The target is a helix-turn-helix domain protein from Alphaproteobacteria.

Target sequence: MPKNARLTGIKALRCYRVEEAAEVSGVSPRTIRNWIADGLPVLDGERPMLIRGDDLQDYIKGTRASRKVSVALGEFYCLACRKARKPAGGFADCTIKDGRAMLTALCEVCEIVVHKPVSVGRIREIARLLDLTTTPHPLPDAPARKEA

Starting binder: QDSHFSPSIKVQARYLLRRIRELLEERADSPEAREVLRLGRRLWGSSSPVRAFRRVYRIARRNPEVGPPVTRELERLRRSRPLRRFFREVLRGQ

Predicted structure:
């Protein structure tokens, strides 16, 4: 998450195209597309993709608040609870792209989707705490999912 | 198969698969529940969780013993705010 994402200027009831959301929040369009992939809501059925300003504001506020809360290795910051929470069912998806990993899970209390970036080198430790499914399989032989 | 779905949709599919599996396991005394568990054996841990969810849900719904409780739970979850988008995107053609 870019540290410099701005809230000033985002109008809560305005709808933004990806490029407009990037400009008003001070990030790249690629950053906006990454946020959409990571759970920033978009309006259904709209072409081009439209983002409500309040959803954009909430996304940015939540990521700022998450930086102030201590989150254990197997936990996630829940935007709705505004606290560290365990993942529902004890599992998470791990998406690896360009040498970076992102965990995605549901809050065990309120079931909203939660995300956490992690280093690829810590995935093994996290797999001891959570049931992980890694996607895409980064090598022809995916990390073993079988029990030892 | 699931490459065009967001990570959020995929993790929701895995969650729902686990919930269906749990409901079936609670009813493991039933031969019908055991049959659905067996038919879904390759789907519970699928690397394509949205496709797996669609298949498992279809199999479970048609089973007269487990279909009603599975449908009831998924309808409850469909009305929840966190999962409304999932059901709209994944079951749109239903």
């Amino acid at each position: 998450m870019p540290k410099n994402a701005r809230l000033t200027g985002i109008k809560a009831l305005r709808c933004y195209r990806v490029e407009e959301a990037a400009e008003v929040s001070g990030v790249s369009p690629r950053t906006i597309r990454n946020w959409i992939a990571d759970g920033l809501p978009v309006l259904d059925g709209e072409r081009p993709m439209l983002i409500r300003g309040d959803d954009l504001q909430d996304y940015i506020k939540g990521t700022r608040a998450s930086r102030k809360v201590s989150v254990a290795l197997g936990e996630f910051y829940c935007l709705a609870c505004r606290k560290a929470r365990k993942p529902a069912g004890g599992f998470a998806d791990c998406t690896i792209k360009d040498g970076r990993a992102m965990l995605t899970a549901l809050c065990e209390v309120c079931e909203i989707v939660v995300h956490k970036p992690v280093s690829v080198g810590r995935i093994r430790e996290i797999a001891r705490l959570l049931d992980l499914t890694t996607t895409p399989h980064p090598l022809p032989d995916a990390p073993a999912r079988k029990e030892a | 198969q699931d490459s065009h779905f967001s990570p959020s949709i995929k993790v929701q599919a895995r969650y729902l698969l686990r919930r269906i599996r749990e409901l079936l396991e609670e009813r493991a005394d039933s031969p019908e529940a055991r049959e659905v568990l067996r038919l879904g054996r390759r789907l519970w841990g699928s690397s394509s969780p949205v496709r797996a969810f669609r298949r498992v849900y279809r199999i479970a719904r048609r089973n007269p013993e487990v279909g009603p409780p599975v449908t009831r739970e998924l309808e409850r979850l469909r009305r929840s705010r966190p999962l409304r988008r999932f059901f709209r995107e994944v079951l749109r053609g239903q």

All structures and binding outcomes here are predictions from modelled interfaces, not measurements.

## Round 1

How do V11→A, R14→Q and S47→N affect the starting binder?

Result: Predicted affinity decreases, and no reliable pose emerges. In the first helix, V11 nestles against target F91, D93, T104, A105 and L106, while R14 touches F91 and T133 and forms a salt bridge with D93. Alanine probably underfills its site, and glutamine lacks arginine's charge. Loop residue S47 only grazes the target. The starting design remains the running best.

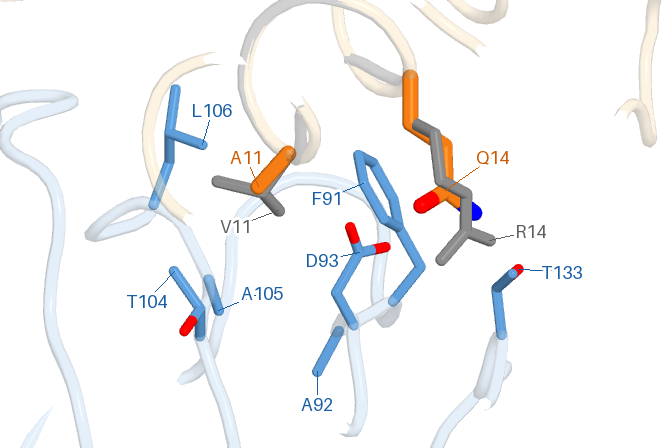
V11→A and R14→Q on the earlier pose near target F91, D93 and L106, with old side chains gray, new ones orange and target residues blue. Dashes in these pictures mark polar contacts in a single prediction; the description keeps to bonds found in a majority of the models.

## Round 2

What follows from S8→D, R14→H and S47→M?

Result: The variant is inferior by the score and is dropped, its placement uncertain. Binder S8 touches target V113 and hydrogen-bonds to H115. Aspartate would put a charge beside that nonpolar valine, while the shorter, mostly neutral H14 may not replace the bridge to D93.

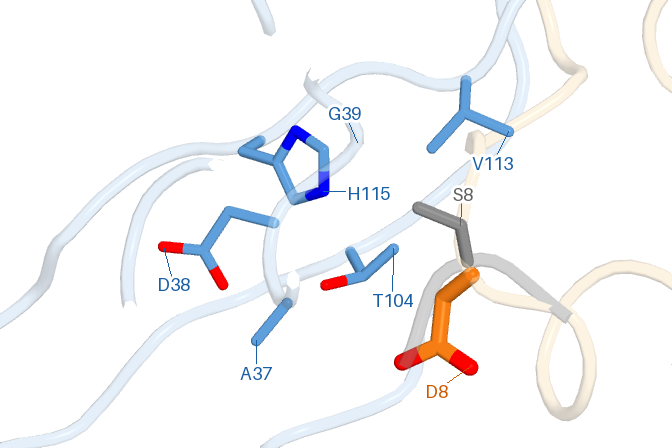
S8→D on the earlier pose, near target V113 and H115.

## Round 3

What do K10→A, E22→D and L83→F do?

Result: Predicted affinity increases greatly, and all three substitutions enter the running best. In the fifth helix, F83 reaches target L106, whereas leucine had no steady contact. The pose shifts, and binder R76 gains a salt bridge to target E111. Position 10 stays marginal and position 22 stays off the interface. Aromatic packing against a leucine is a plausible cause, though it is not isolated here.

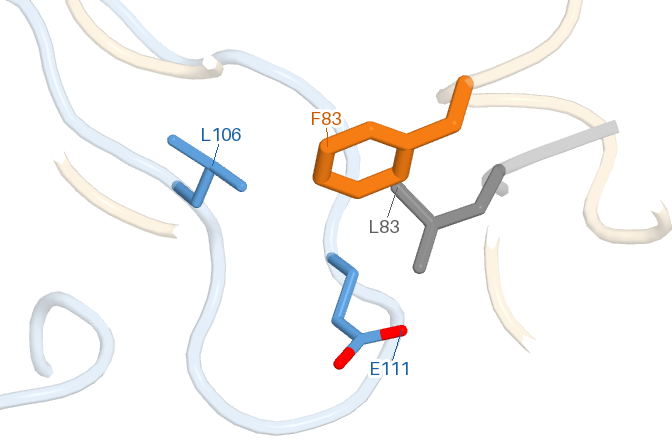
L83→F with target L106 and E111.

## Round 4

How does the binder respond to Q1→N, F5→Y and L91→F?

Result: The set is predicted to be highly damaging and is discarded. None of these binder positions, in the opening loop and fifth helix, steadily touches the target before or after. The pose shifts and binder P7 settles against target T104, but the contacts do not explain the loss.

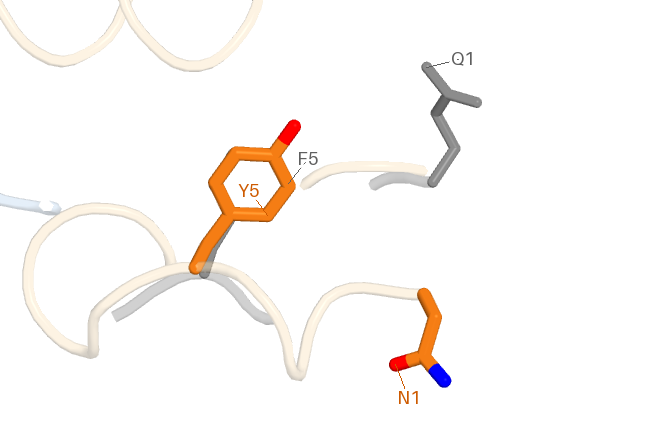
F5→Y and Q1→N, with the old binder overlaid on the new pose and no target residue close enough to draw.

## Round 5

What happens with P7→G, V11→F and S48→T?

Result: This combination is computed to be strongly unfavorable, so the running best stands. G7 loses proline's faint contact with target T104. F11 adds target A92 but loses V113, and in the shifted pose binder Y15 loses its packing and hydrogen bond with E111. The bulky ring may displace the helix. Position 48 stays out of contact.

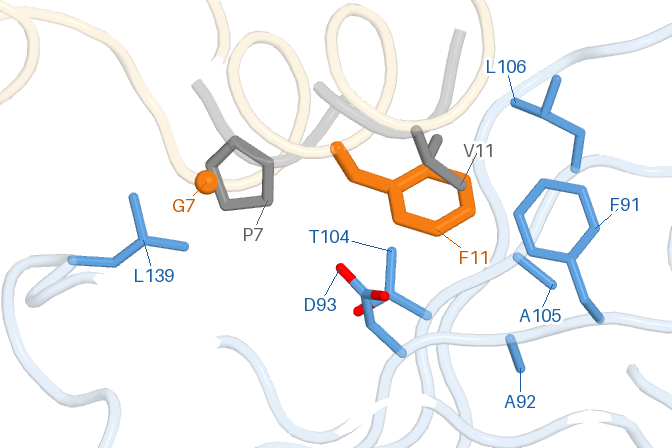
V11→F and P7→G near target F91, T104 and L106.

## Round 6

Where do H4→V, R14→K and S48→T leave the design?

Result: They are predicted to be tolerated, with about the same score, and are not kept. In a different pose, K14 still touches target F91 but bridges to D131 instead of D93 and hydrogen-bonds to T133. A long, positive side chain seems able to use either aspartate. Loop positions 4 and 48 make no steady contact.

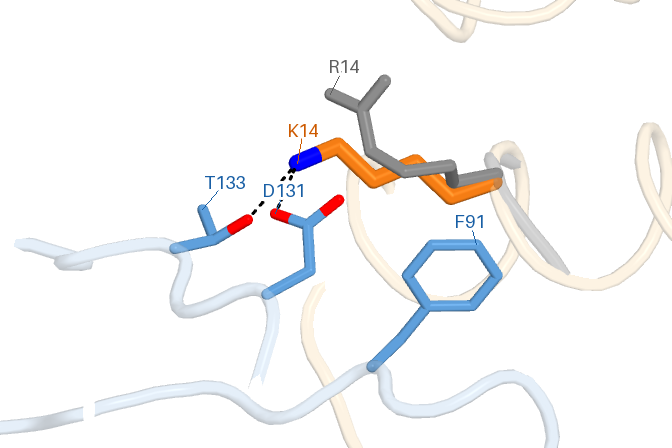
R14→K near target F91, D131 and T133, with the old binder overlaid on the new pose.

## Round 7

What is the effect of S47→T, R76→M and F83→V?

Result: They are expected to reduce affinity sharply and are rejected. With no trustworthy pose, the old contacts are the only guide. Methionine in the fourth helix cannot keep R76's salt bridge with target E111, and valine may be too short to reach L106. S47 has no steady contact to lose.

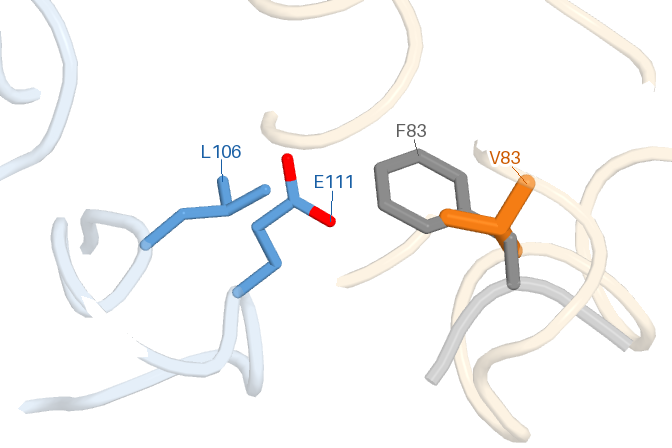
F83→V on the earlier pose, near target L106 and E111.

## Round 8

How do Q12→M, R14→Q and R18→H fare?

Result: Predicted affinity decreases steeply, the model finds no dependable pose, and the running best holds. Binder Q12 rests against target V113. R14 and R18 both lie against F91, pairing with D93 and D131 respectively. Replacing both arginines probably leaves those acids without partners.

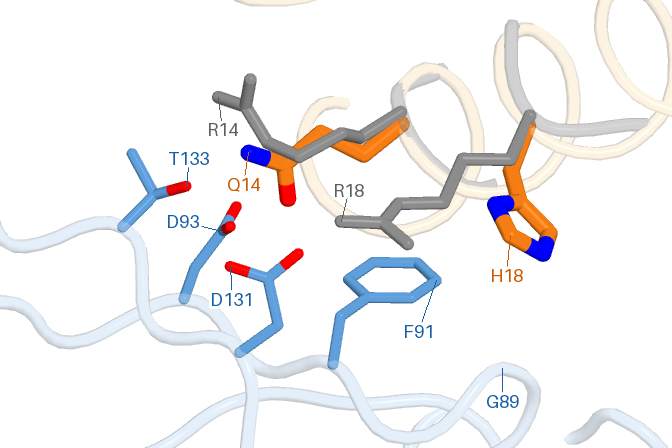
R14→Q and R18→H on the earlier pose, near target F91, D93 and D131.

## Round 9

What comes of P7→L, S8→D and R18→D?

Result: The design is far inferior by the score and is set aside without a settled pose. D18 would turn an attraction to target D131 into a likely repulsion, and D8 again brings charge toward V113. Leucine also adds bulk where proline only brushes T104.

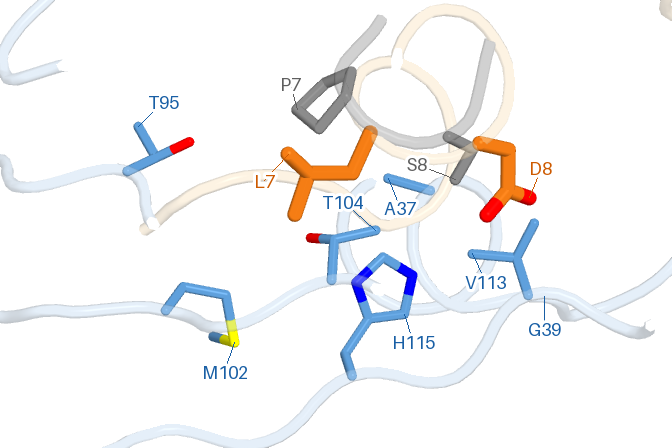
S8→D and P7→L on the earlier pose, near target T104, V113 and H115.

## Round 10

How do Q12→E, R18→I and R88→F change the prediction?

Result: The computed effect is very unfavorable, so none is retained. The pose is unresolved, but neither I18 nor F88 can maintain the arginines' salt bridges, to target D131 and D44 respectively. E12 also adds a negative charge by V113, and together these changes may poorly suit an acid-bearing surface.

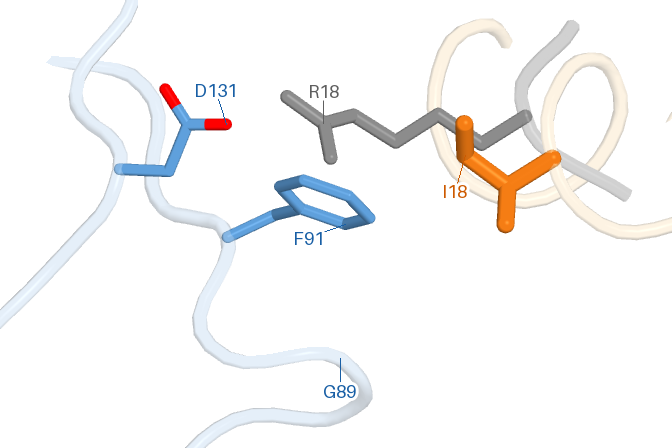
R18→I near target F91 and D131.

## Round 11

What do Q12→H, R14→V and F83→Q bring?

Result: A large decrease in predicted affinity leaves the running best unchanged. As the pose shifts, H12 touches target L106 instead of V113, and V14 keeps F91 but loses T133 and the D93 bridge. Q83 trades packing against L106 for a hydrogen bond to the E111 backbone, while binder P82 loses E111. The new contacts apparently do not compensate.

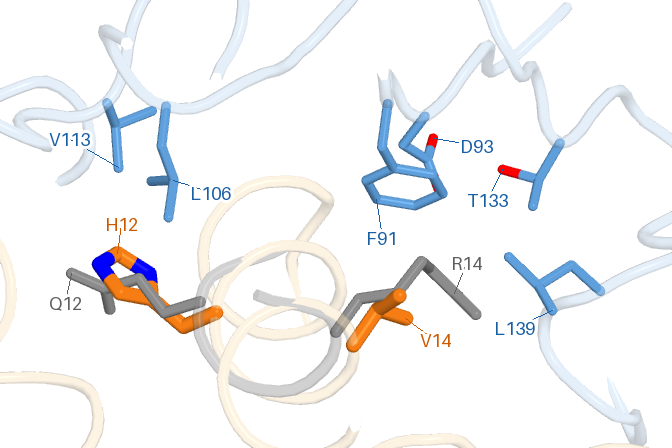
R14→V and Q12→H near target F91, D93, L106 and V113.

## Round 12

What happens on introducing S8→A, S46→K and F83→T?

Result: These substitutions are predicted to be severely damaging and are dropped, with no convincing pose. Small, polar threonine is probably a poor replacement for the ring against target L106. A8 removes a hydroxyl beside V113, and loop residue S46 has no steady target contact.

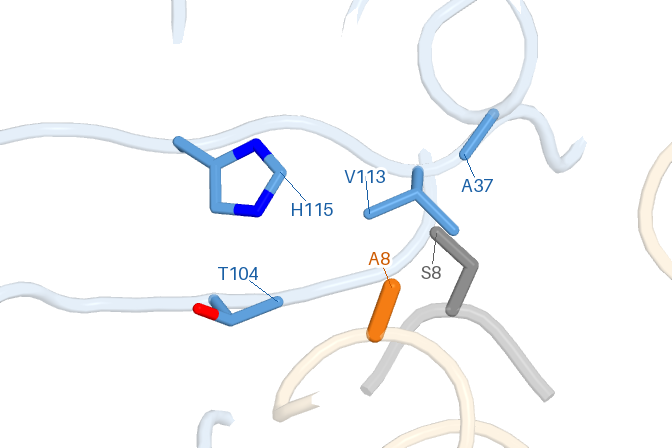
S8→A near target V113 and H115.

## Round 13

How does the design fare with P7→V, S8→A and F83→I?

Result: Affinity is expected to fall markedly, and the running best stays. The binder cannot be placed reliably. Isoleucine keeps position 83 nonpolar but may lack the reach to target L106. The changes beside T104 and V113 could also be responsible, especially as S8→A recurs from round 12.

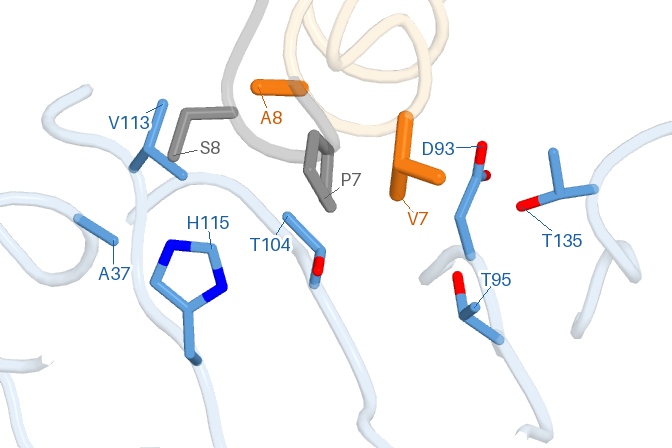
P7→V and S8→A near target T104, V113 and H115.

## Round 14

What follows from R14→L, S48→G and F83→Y?

Result: By the score this variant is much inferior, and it is not adopted. L14 preserves packing with target F91 and T133 but loses the D93 bridge, suggesting that charge matters here. Y83 touches E111 instead of L106, and in the shifted pose binder R19 replaces R76 as E111's partner. Position 48 remains out of contact.

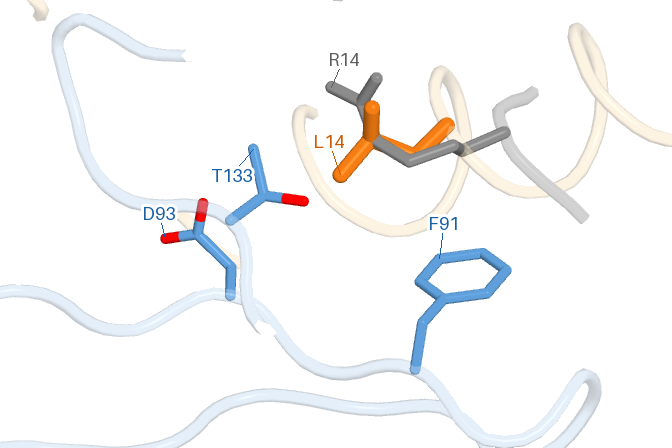
R14→L near target F91, D93 and T133.

## Round 15

What is the outcome of V11→I, S47→T and R76→K?

Result: Predicted affinity is essentially unchanged, and the substitutions are not carried forward. I11 keeps all of valine's contacts and adds target A92. With the pose shifted, T47 meets target T135 and binder F83 gains E111, but K76 loses the salt bridge to E111. Either that bridge is dispensable or the added packing offsets it.

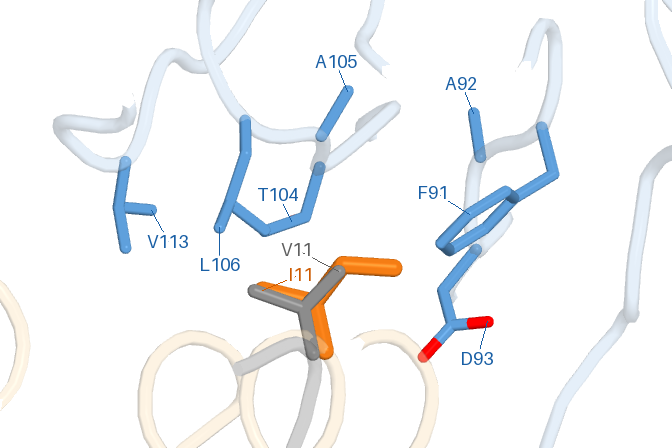
V11→I among target F91, A92, L106 and V113.

## Round 16

How do L16→M, N63→L and L74→I compare with the running best?

Result: They are predicted to be advantageous, and all three are carried forward. These positions, in the first helix, a loop and the fourth helix, make no steady target contact before or after. The pose shifts and binder P7 rests against target T104. Round 4 gained that contact too, so it does not by itself explain the improvement.

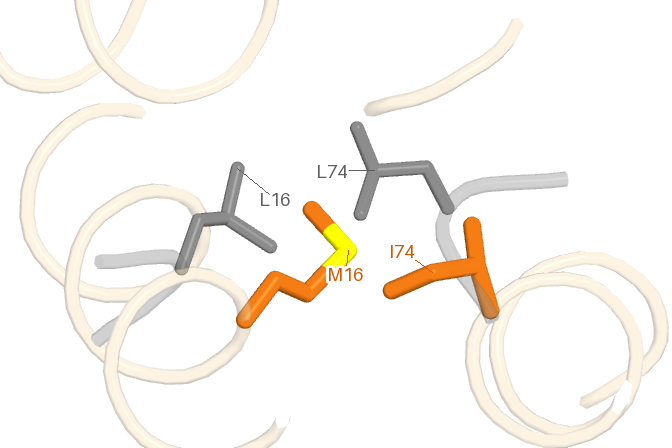
L16→M and L74→I, with no target residue close enough to draw.

## Round 17

What do S8→I, R14→Y and R76→P do?

Result: The set is computed to be deeply unfavorable and is rejected, with no credible pose. Y14 and P76 remove the charges that pair with target D93 and E111. Proline may also distort the fourth helix, and isoleucine may crowd V113.

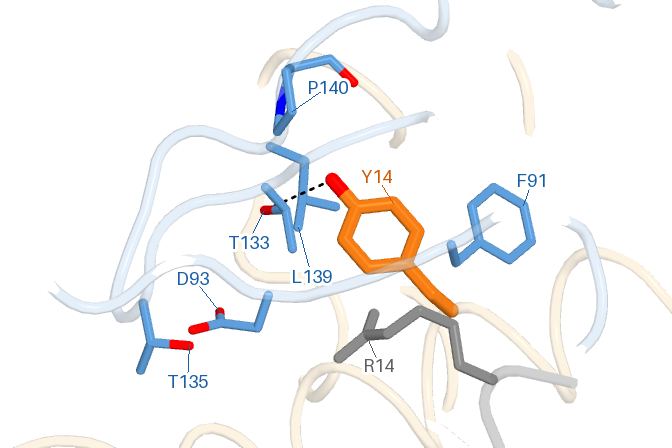
R14→Y near target F91, D93 and T133.

## What the target wants

The best design comes from round 16 and is far superior to the start by the score, with a confidently modelled interface. It carries K10→A, L16→M, E22→D, N63→L, L74→I and L83→F.

Final binder: QDSHFSPSIAVQARYMLRRIRDLLEERADSPEAREVLRLGRRLWGSSSPVRAFRRVYRIARRLPEVGPPVTREIERLRRSRPFRRFFREVLRGQ

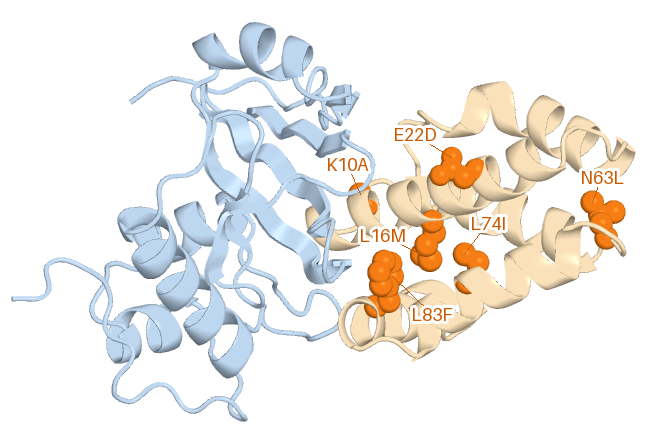
The final complex, with the target pale blue, the binder pale orange and side chains that differ from the start as orange spheres.

The predictions favor a first helix laid across the target's strands around F91, T104, L106 and V113. Binder position 11 suits a medium, branched nonpolar residue, valine or isoleucine. Y15 lies against target A88, F91 and L106 and hydrogen-bonds to E111, though it is never varied. P7 touches T104, while S8 and Q12 touch V113, and no replacement of these appears in an improved design.

Long, positive side chains are favored at binder positions 14 and 18, where they can lie along target F91 and reach D93 and D131. Lysine appears tolerated at 14.

From the fifth helix, the predictions favor F83 against target L106. Alongside it, binder P82 touches target E111 and I112, and R85 hydrogen-bonds to the V42 backbone. Binder R76 pairs with E111, but that bridge may be replaceable.

The predictions argue against losing the positive charge at 14 or 18, placing acids at 8, 12 or 18, using alanine or phenylalanine at 11, and replacing F83. Since every round combines substitutions, each of these preferences is an inference, and positions away from the interface can matter too.